Designing a minibinder against a DUF3299 domain-containing protein

A site built largely from loops, with greasy side chains scattered among acidic ones and exposed backbone, poses a chemical problem: a binder must cover the nonpolar patches without stranding polar groups away from water. Here the target is a DUF3299 domain-containing protein from Motiliproteus, possibly a single domain of it, and the binder is a helical protein of 92 residues. Every structure and every verdict on binding here comes from computation, and none from experiment.

Target sequence: MKVSSGLAKCLITAGVLLSTLLPSLSYAVDEVRALDWNDLMPAGFSDEALFADYDVSSFDDGDPEGQRRYEEFQEILQSAPVIESLDGQLISLPGFALPLEGDYEATSLFLLVPYFGACIHVPPPPSNQIVLVRADPGVKIETLFAPVKVSGRIRIESTDTGIAHAGYTMDLTNIETIEDF

Starting binder sequence: HEERRRILEELEELLEEIKELMQREDVDIKEVFKRAKRLIKKIIEEVDDEEVREFLEFLLEMFEESHSKRALERVYKVLQSFIRWYGGEEEQ

Co-folded model of the target and the binder:
Amino acid sequence: MKVSSGLAKCLITAGVLLSTLLPSLSYAVDEVRALDWNDLMPAGFSDEALFADYDVSSFDDGDPEGQRRYEEFQEILQSAPVIESLDGQLISLPGFALPLEGDYEATSLFLLVPYFGACIHVPPPPSNQIVLVRADPGVKIETLFAPVKVSGRIRIESTDTGIAHAGYTMDLTNIETIEDF
Amino acid sequence: HEERRRILEELEELLEEIKELMQREDVDIKEVFKRAKRLIKKIIEEVDDEEVREFLEFLLEMFEESHSKRALERVYKVLQSFIRWYGGEEEQ
């Protein structure tokens, strides 16, 4: 009675082949990670606590102490810690687009910020809450502070744009307008 | 077309007033803010573009909160960007 031995070999061989195919399928696609602004803020850093400690309305340009406090506050905002492990990741992030270069039909550089009016309001957001987005080719942004969801590779890169200091950059791969933001 | 151009001219006038005052030390910064707020309110009454109105109303809110040179400099940069971006539609 040798027939059952051959069937056992065939079943074992078929099982092994199926097992080797399943792992291959799990590596097919590099997926976009959906993030929000808190995901860009390291644990132990709190923009709420920072703004509570610094009353911007009390800063006075003519007062040496007011000028010193403003400069101290500005340094903290511009040097906000970043999450190093995000470097090179493909992410999506909802926010408001503030164009820097181009026009509404072909914007090539814009800031993504967490709320309408950021960077106009004093103080600006911390640098870890500002992403400098590069679009090549340029993209259509129809209004200032357009609510959008951007996708792309995020980088750890500190940039002074004159309006604000960004702690992250992104090479844009996709942008969507958010109608009900 | 005519309203957009008029709005641009008024915003460019405001931008130039801010620029001049940022360069001078003999002008009261509170008076600069007072004049800027007055011009913005006039534009808001005349504009028929909701996006421009919302932007200008936000600028007014900022001017009520702060009269610092840093606030003025920031408003100048953002207003300059808005004028360039808003005016880009006229390039036909």

Substitutions always refer to the binder. Each variant is made from the current lead, initially the starting design, and compared with it.

Q: Binder Glu65, in helix 3, hydrogen-bonds to target His121. How does E65T fare?

A: It scores about level with the current lead and is not kept. The variant has no reliably modelled position on the target, so what threonine touches is unknown, and the tie says little about the hydrogen bond's value.

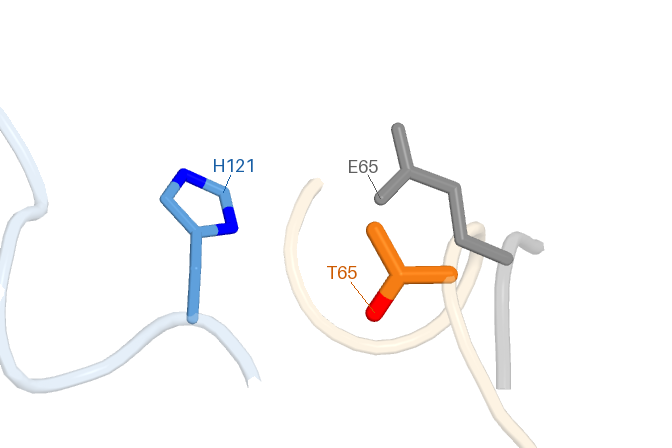
E65T beside target His121, with the old side chain in gray, the new one in orange and target residues in blue. Dashes in these pictures mark polar contacts in a single prediction; the discussion ignores those that don't recur across predictions.

Q: Binder Arg70, in helix 4, rests against target Tyr70, Glu65 bonds to target His121, and the loop residue Glu89 has no consistent partner. What comes of reversing all three charges with E65K/R70E/E89K?

A: This variant scores below the current lead. Its placement is uncertain, and no single reversal can be blamed.

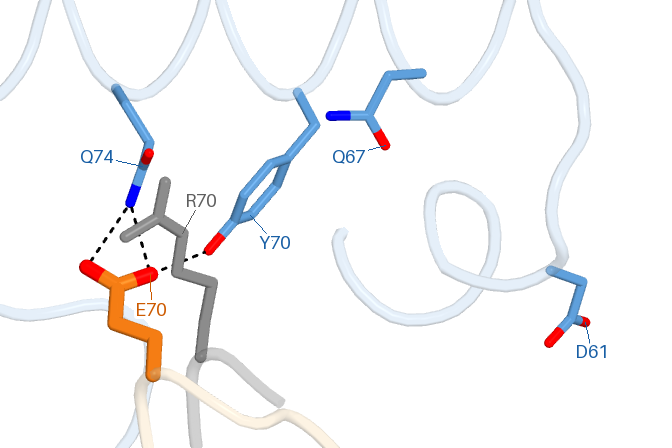
R70E with target Asp61, Gln67, Tyr70 and Gln74.

Q: Binder Met62, in helix 3, lies against target Ile120 and His121. In helix 4, Arg74 hydrogen-bonds to the backbone of target Cys119 and Ile163, while Trp85 covers target Pro99, Asp103, Tyr104, Thr143 and Leu144. What does M62I/R74F/W85A do?

A: The result scores below the current lead, with no dependable model of the complex. Phenylalanine cannot supply arginine's side-chain hydrogen bonds, and alanine offers little of tryptophan's surface. Either could contribute, as could the branched isoleucine.

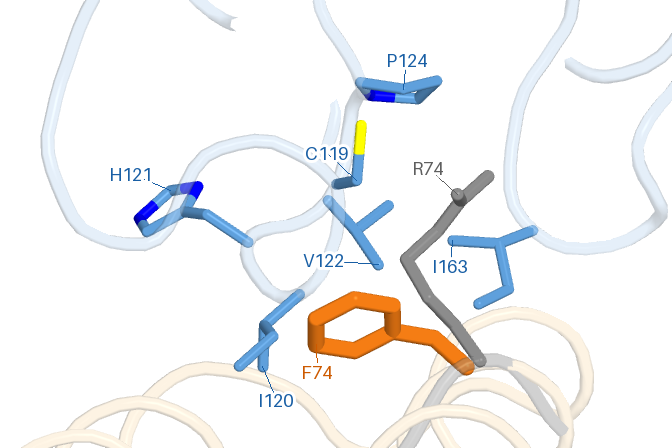
R74F, overlaid on the earlier design's pose, with target Cys119 through Val122, Pro124 and Ile163.

Q: Binder Glu89, in the loop after helix 4, makes no lasting contact with the target. What happens with E89K alone?

A: It scores about even, and the current lead stays. Lys89 leans on target Tyr104, while binder Trp85 loses contact with target Asp103, so the gain and loss may offset each other.

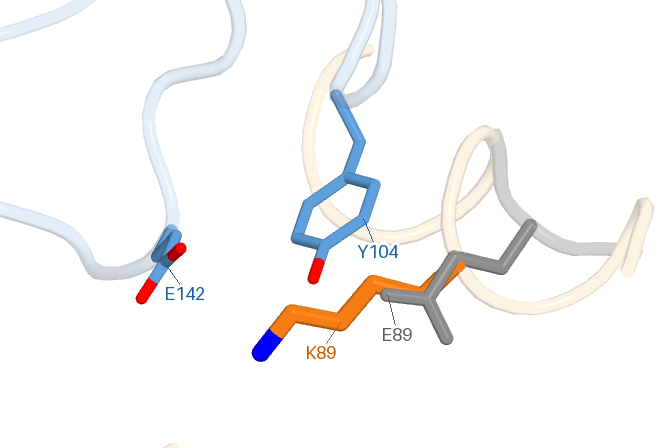
E89K with target Tyr104 and Glu142.

Q: Binder Lys69, in helix 4, touches target Asp61 and bonds to it through its own backbone. Arg70 meets target Tyr70, and Glu89 has no regular partner. Where does K69R/R70E/E89K land?

A: It scores below the current lead and cannot be positioned with confidence. Since E89K alone is neutral, suspicion falls on the other substitutions or the combination. R70E appears in both lower-scoring variants containing E89K, but is not isolated.

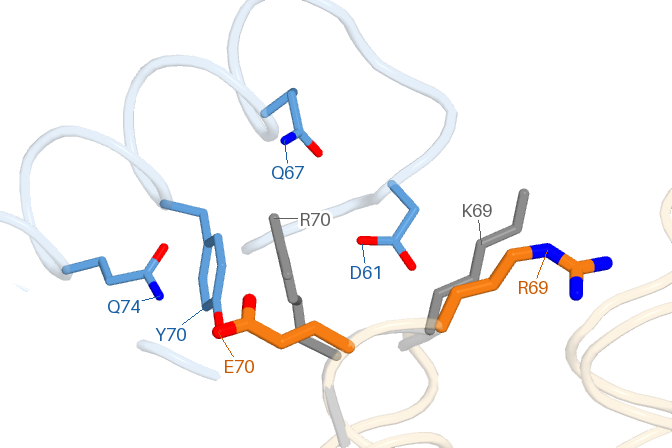
R70E and K69R, overlaid on the earlier design's pose, with target Asp61, Gln67, Tyr70 and Gln74.

Q: Binder Ser81, in helix 4, only grazes target Pro99. What is the effect of S81I?

A: The variant scores above the current lead and replaces it. Ile81 settles against target Ile163. A larger hydrocarbon side chain probably covers nonpolar surface that the small, polar serine leaves open.

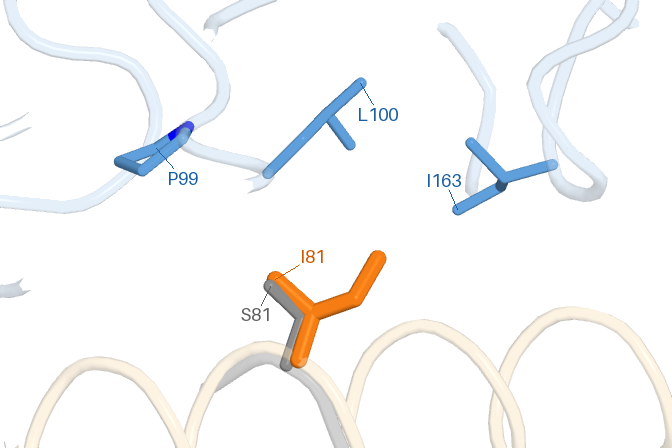
S81I with target Pro99, Leu100 and Ile163.

Q: Binder Leu59, in helix 3, makes only glancing contact with target Ile120. How does L59R compare?

A: It scores far below the current lead, and no trustworthy arrangement emerges. So light a contact does not explain the drop. Arginine may put a charge in greasy surroundings or disturb the packing of the binder's own helices.

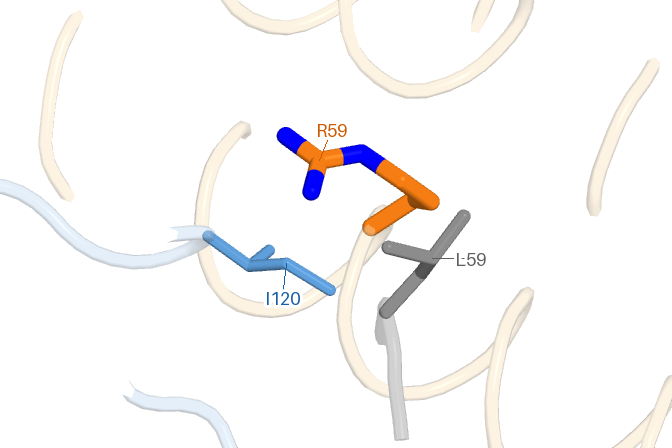
L59R beside target Ile120.

Q: Binder Glu89 sits at the fringe of target Gly102 and Asp103 in the current lead. What does E89S bring?

A: The two designs score about the same, so serine is not adopted. Ser89 just brushes target Asp103. Merely removing the negative charge near this acidic loop appears to achieve little.

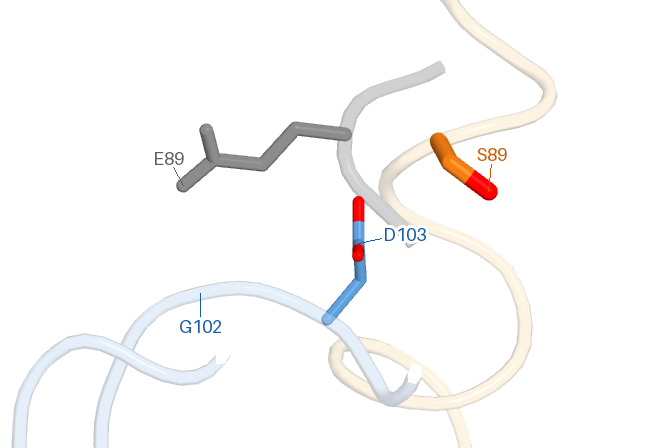
E89S with target Gly102 and Asp103.

Q: In binder helix 4, Lys77 hydrogen-bonds to the backbone of target Gly162 and Tyr86 skims target Tyr104. Glu89 lightly touches target Gly102 and Asp103. What follows from K77E/Y86F/E89R?

A: Scoring above the current lead, this variant takes over with all three substitutions. Arg89 lies against target Tyr104, Glu77 only grazes target Ile163, and Phe86 has no consistent contact. Binder Ile81 now reaches target Leu144, and Trp85 bonds to the backbone of target Ile141. Lost are the links from binder Arg4 to target Tyr104, binder Phe55 to target Leu144, and binder Arg74 to target Val122. Arginine plausibly suits an aromatic ring among acids, but the gain can be credited only to the set.

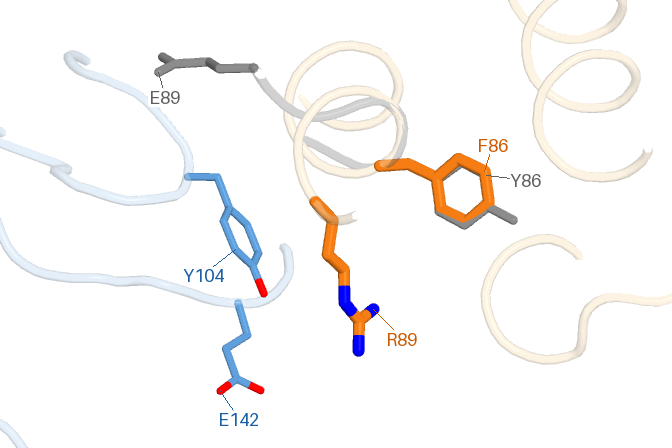
E89R and Y86F, with the old binder overlaid on the new pose, near target Tyr104 and Glu142.

Q: Binder Ser68, in the loop before helix 4, faintly contacts target Asp61. How does S68V do?

A: It scores on a par with the current lead, which is retained. Val68 approaches target Phe59, Asp60, Asp61 and Val122, perhaps too loosely to matter. Elsewhere, binder Arg84 bonds to the backbone of target Leu100, and Trp85 trades target Asp103 for Glu142 and Thr143.

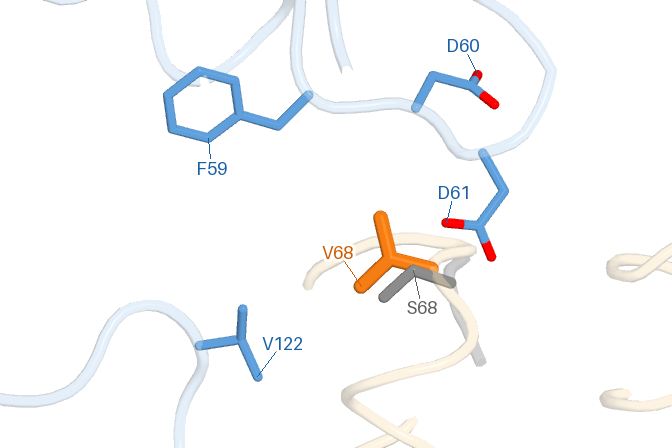
S68V with target Phe59, Asp60, Asp61 and Val122.

Q: Binder Met62 touches target Ile120 and His121, Lys69 makes a backbone hydrogen bond to target Asp61, and Val78, in helix 4, meets target Ile120. What results from M62Y/K69Y/V78F?

A: The trio scores below the current lead. Tyr62 adds a bond to the backbone of target Ile120, Tyr69 keeps the bond to target Asp61, and Phe78 spreads across target Leu98, Cys119, Ile120 and Ile163. Binder Phe55 regains target Leu144 as Ile81 loses it. These added contacts do not explain the decline, though the bulky rings may crowd the interface.

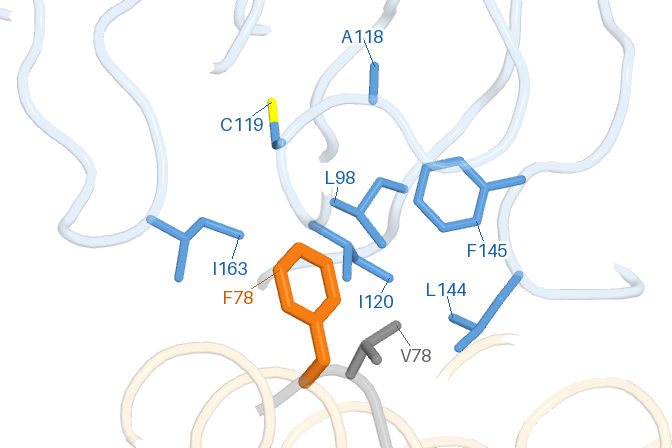
V78F with target Leu98, Ala118, Cys119, Ile120, Leu144, Phe145 and Ile163.

Q: Binder Phe58, in helix 3, nestles against target Phe116, Gly117, Ile120 and His121. What does F58I do?

A: Isoleucine scores below the current lead. It keeps target Phe116 and Ile120 but loses Gly117 and His121. Other contacts shift both ways, with losses including binder Met62 to target His121 and binder Lys69 to target Asp61. A broad, flat ring probably fits this loop better than a branched chain.

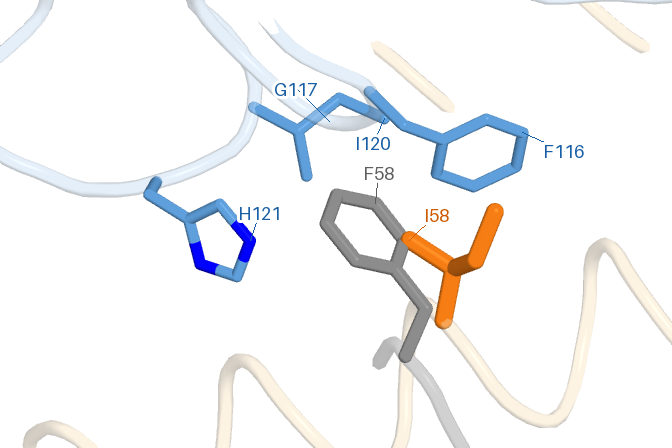
F58I with target Phe116, Gly117, Ile120 and His121.

Q: In the current lead, binder Arg70 forms a salt bridge with target Asp61, hydrogen-bonds to target Gln67 and the backbone of target Phe59, and touches target Tyr70. What is the outcome of R70D?

A: It scores far above the current lead and is carried forward. Asp70 hydrogen-bonds to target Tyr70 and Gln74 while still resting on the tyrosine, and binder Arg74 gains contact with target Pro124. The short carboxylate may meet these helix side chains at just the right distance. Charge alone is a doubtful explanation, because both R70E variants fared worse, although they carried other substitutions.

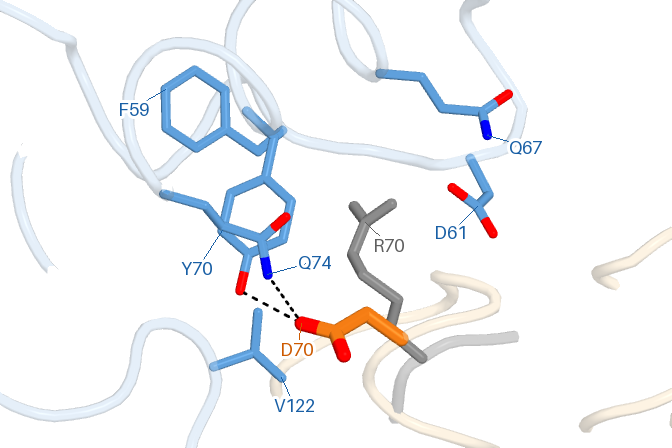
R70D with target Phe59, Asp61, Gln67, Tyr70, Gln74 and Val122.

Q: Binder Arg74 bonds to the backbone of target Cys119 and Ile163 and lies along target Ile120 and Pro124. How does R74S turn out?

A: This one scores far below the current lead. Ser74 retains only target Ile120, and a new contact between binder Glu77 and target Ile163 does not compensate. Arginine likely supplies both the reach and the donors needed to bridge backbone carbonyls on separate loops, which also fits the lower score of the variant containing R74F.

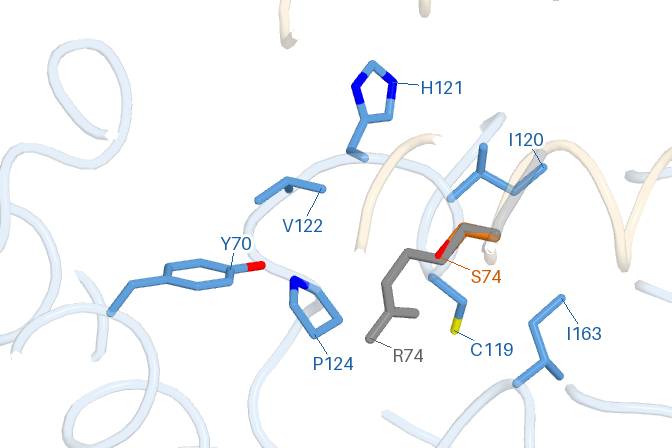
R74S with target Tyr70, Cys119 through Val122, Pro124 and Ile163.

Q: Binder Ser68 still only skims target Asp61. What does S68V do in a design carrying Asp70?

A: Here it scores above the current lead and is adopted. Val68 sits firmly against target Phe59, Asp60, Asp61 and Tyr70. Binder Lys30 gains a salt bridge to target Asp60, Glu65 bonds to the backbone of target Val122, and His67 pairs backbone to backbone with target Phe59. R70D is the only sequence difference from the earlier, neutral attempt, so removing the long arginine may let this loop draw closer.

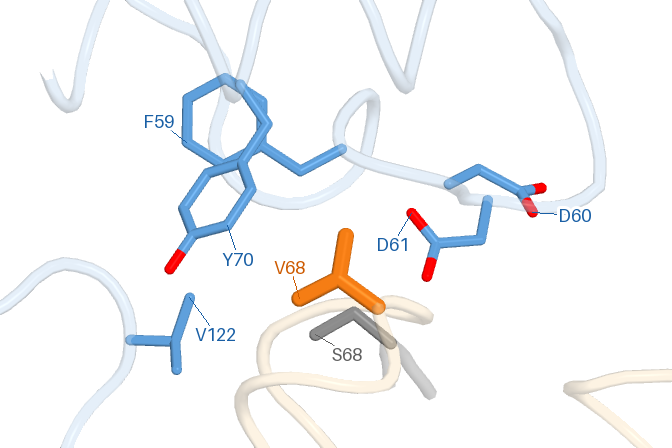
S68V with target Phe59, Asp60, Asp61, Tyr70 and Val122.

Q: Binder Met62 continues to lie against target Ile120 and His121. What comes of M62N?

A: The variant scores below the current lead and is dropped. Asn62 hardly reaches either residue. Binder His67 and Val68 gain contacts, but binder Lys30, Phe58 and Glu65 lose their links to target Asp60, Phe145 and His121, respectively. Methionine's long, flexible, nonpolar chain seems to fit best, consistent with the lower scores of the combinations containing isoleucine or tyrosine here.

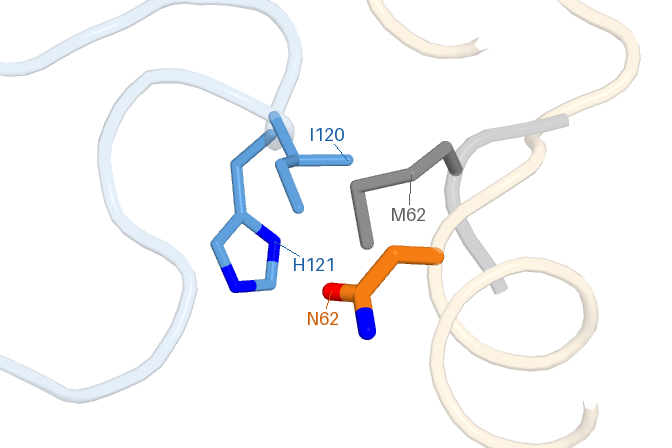
M62N with target Ile120 and His121.

The best design overall carries S68V/R70D/K77E/S81I/Y86F/E89R. It scores far above the starting design, and its interface is predicted with confidence.

Final binder sequence: HEERRRILEELEELLEEIKELMQREDVDIKEVFKRAKRLIKKIIEEVDDEEVREFLEFLLEMFEESHVKDALERVYEVLQIFIRWFGGREEQ

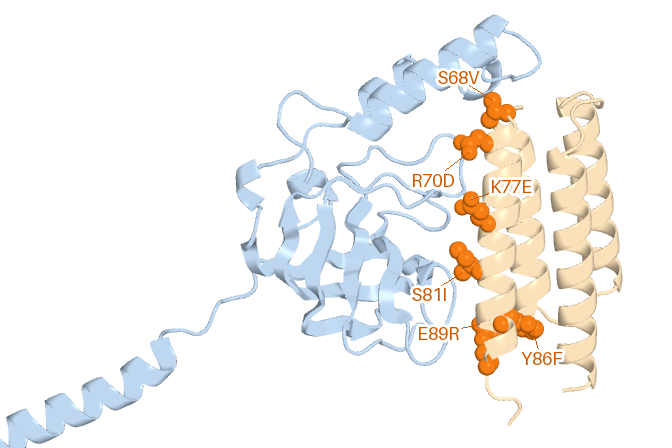
The final complex, with the target in pale blue, the binder in pale orange and side chains that differ from the start as orange spheres.

The predictions favor a binder that surrounds target Ile120 with fitted nonpolar side chains: an aromatic ring at binder position 58, methionine at 62 and valine at 78. They favor arginine at binder position 74 to bridge the backbone of target Cys119 and Ile163. On one flank, they favor aspartate at binder position 70 for target Tyr70 and Gln74 and, with that in place, valine at 68 against the target loop from Phe59 to Asp61.

On the other flank, the models favor isoleucine at binder position 81, which ends up against target Leu98 and Leu144. Binder Trp85 spreads over target Pro99, Tyr104 and Leu144, with Arg89 also meeting the tyrosine, although neither residue's contribution is isolated. Predicted binding suffers from arginine at binder position 59, from a short polar residue at 62 or 74, from replacing the ring at 58 with isoleucine, and from adding aromatic bulk at 62, 69 and 78 together.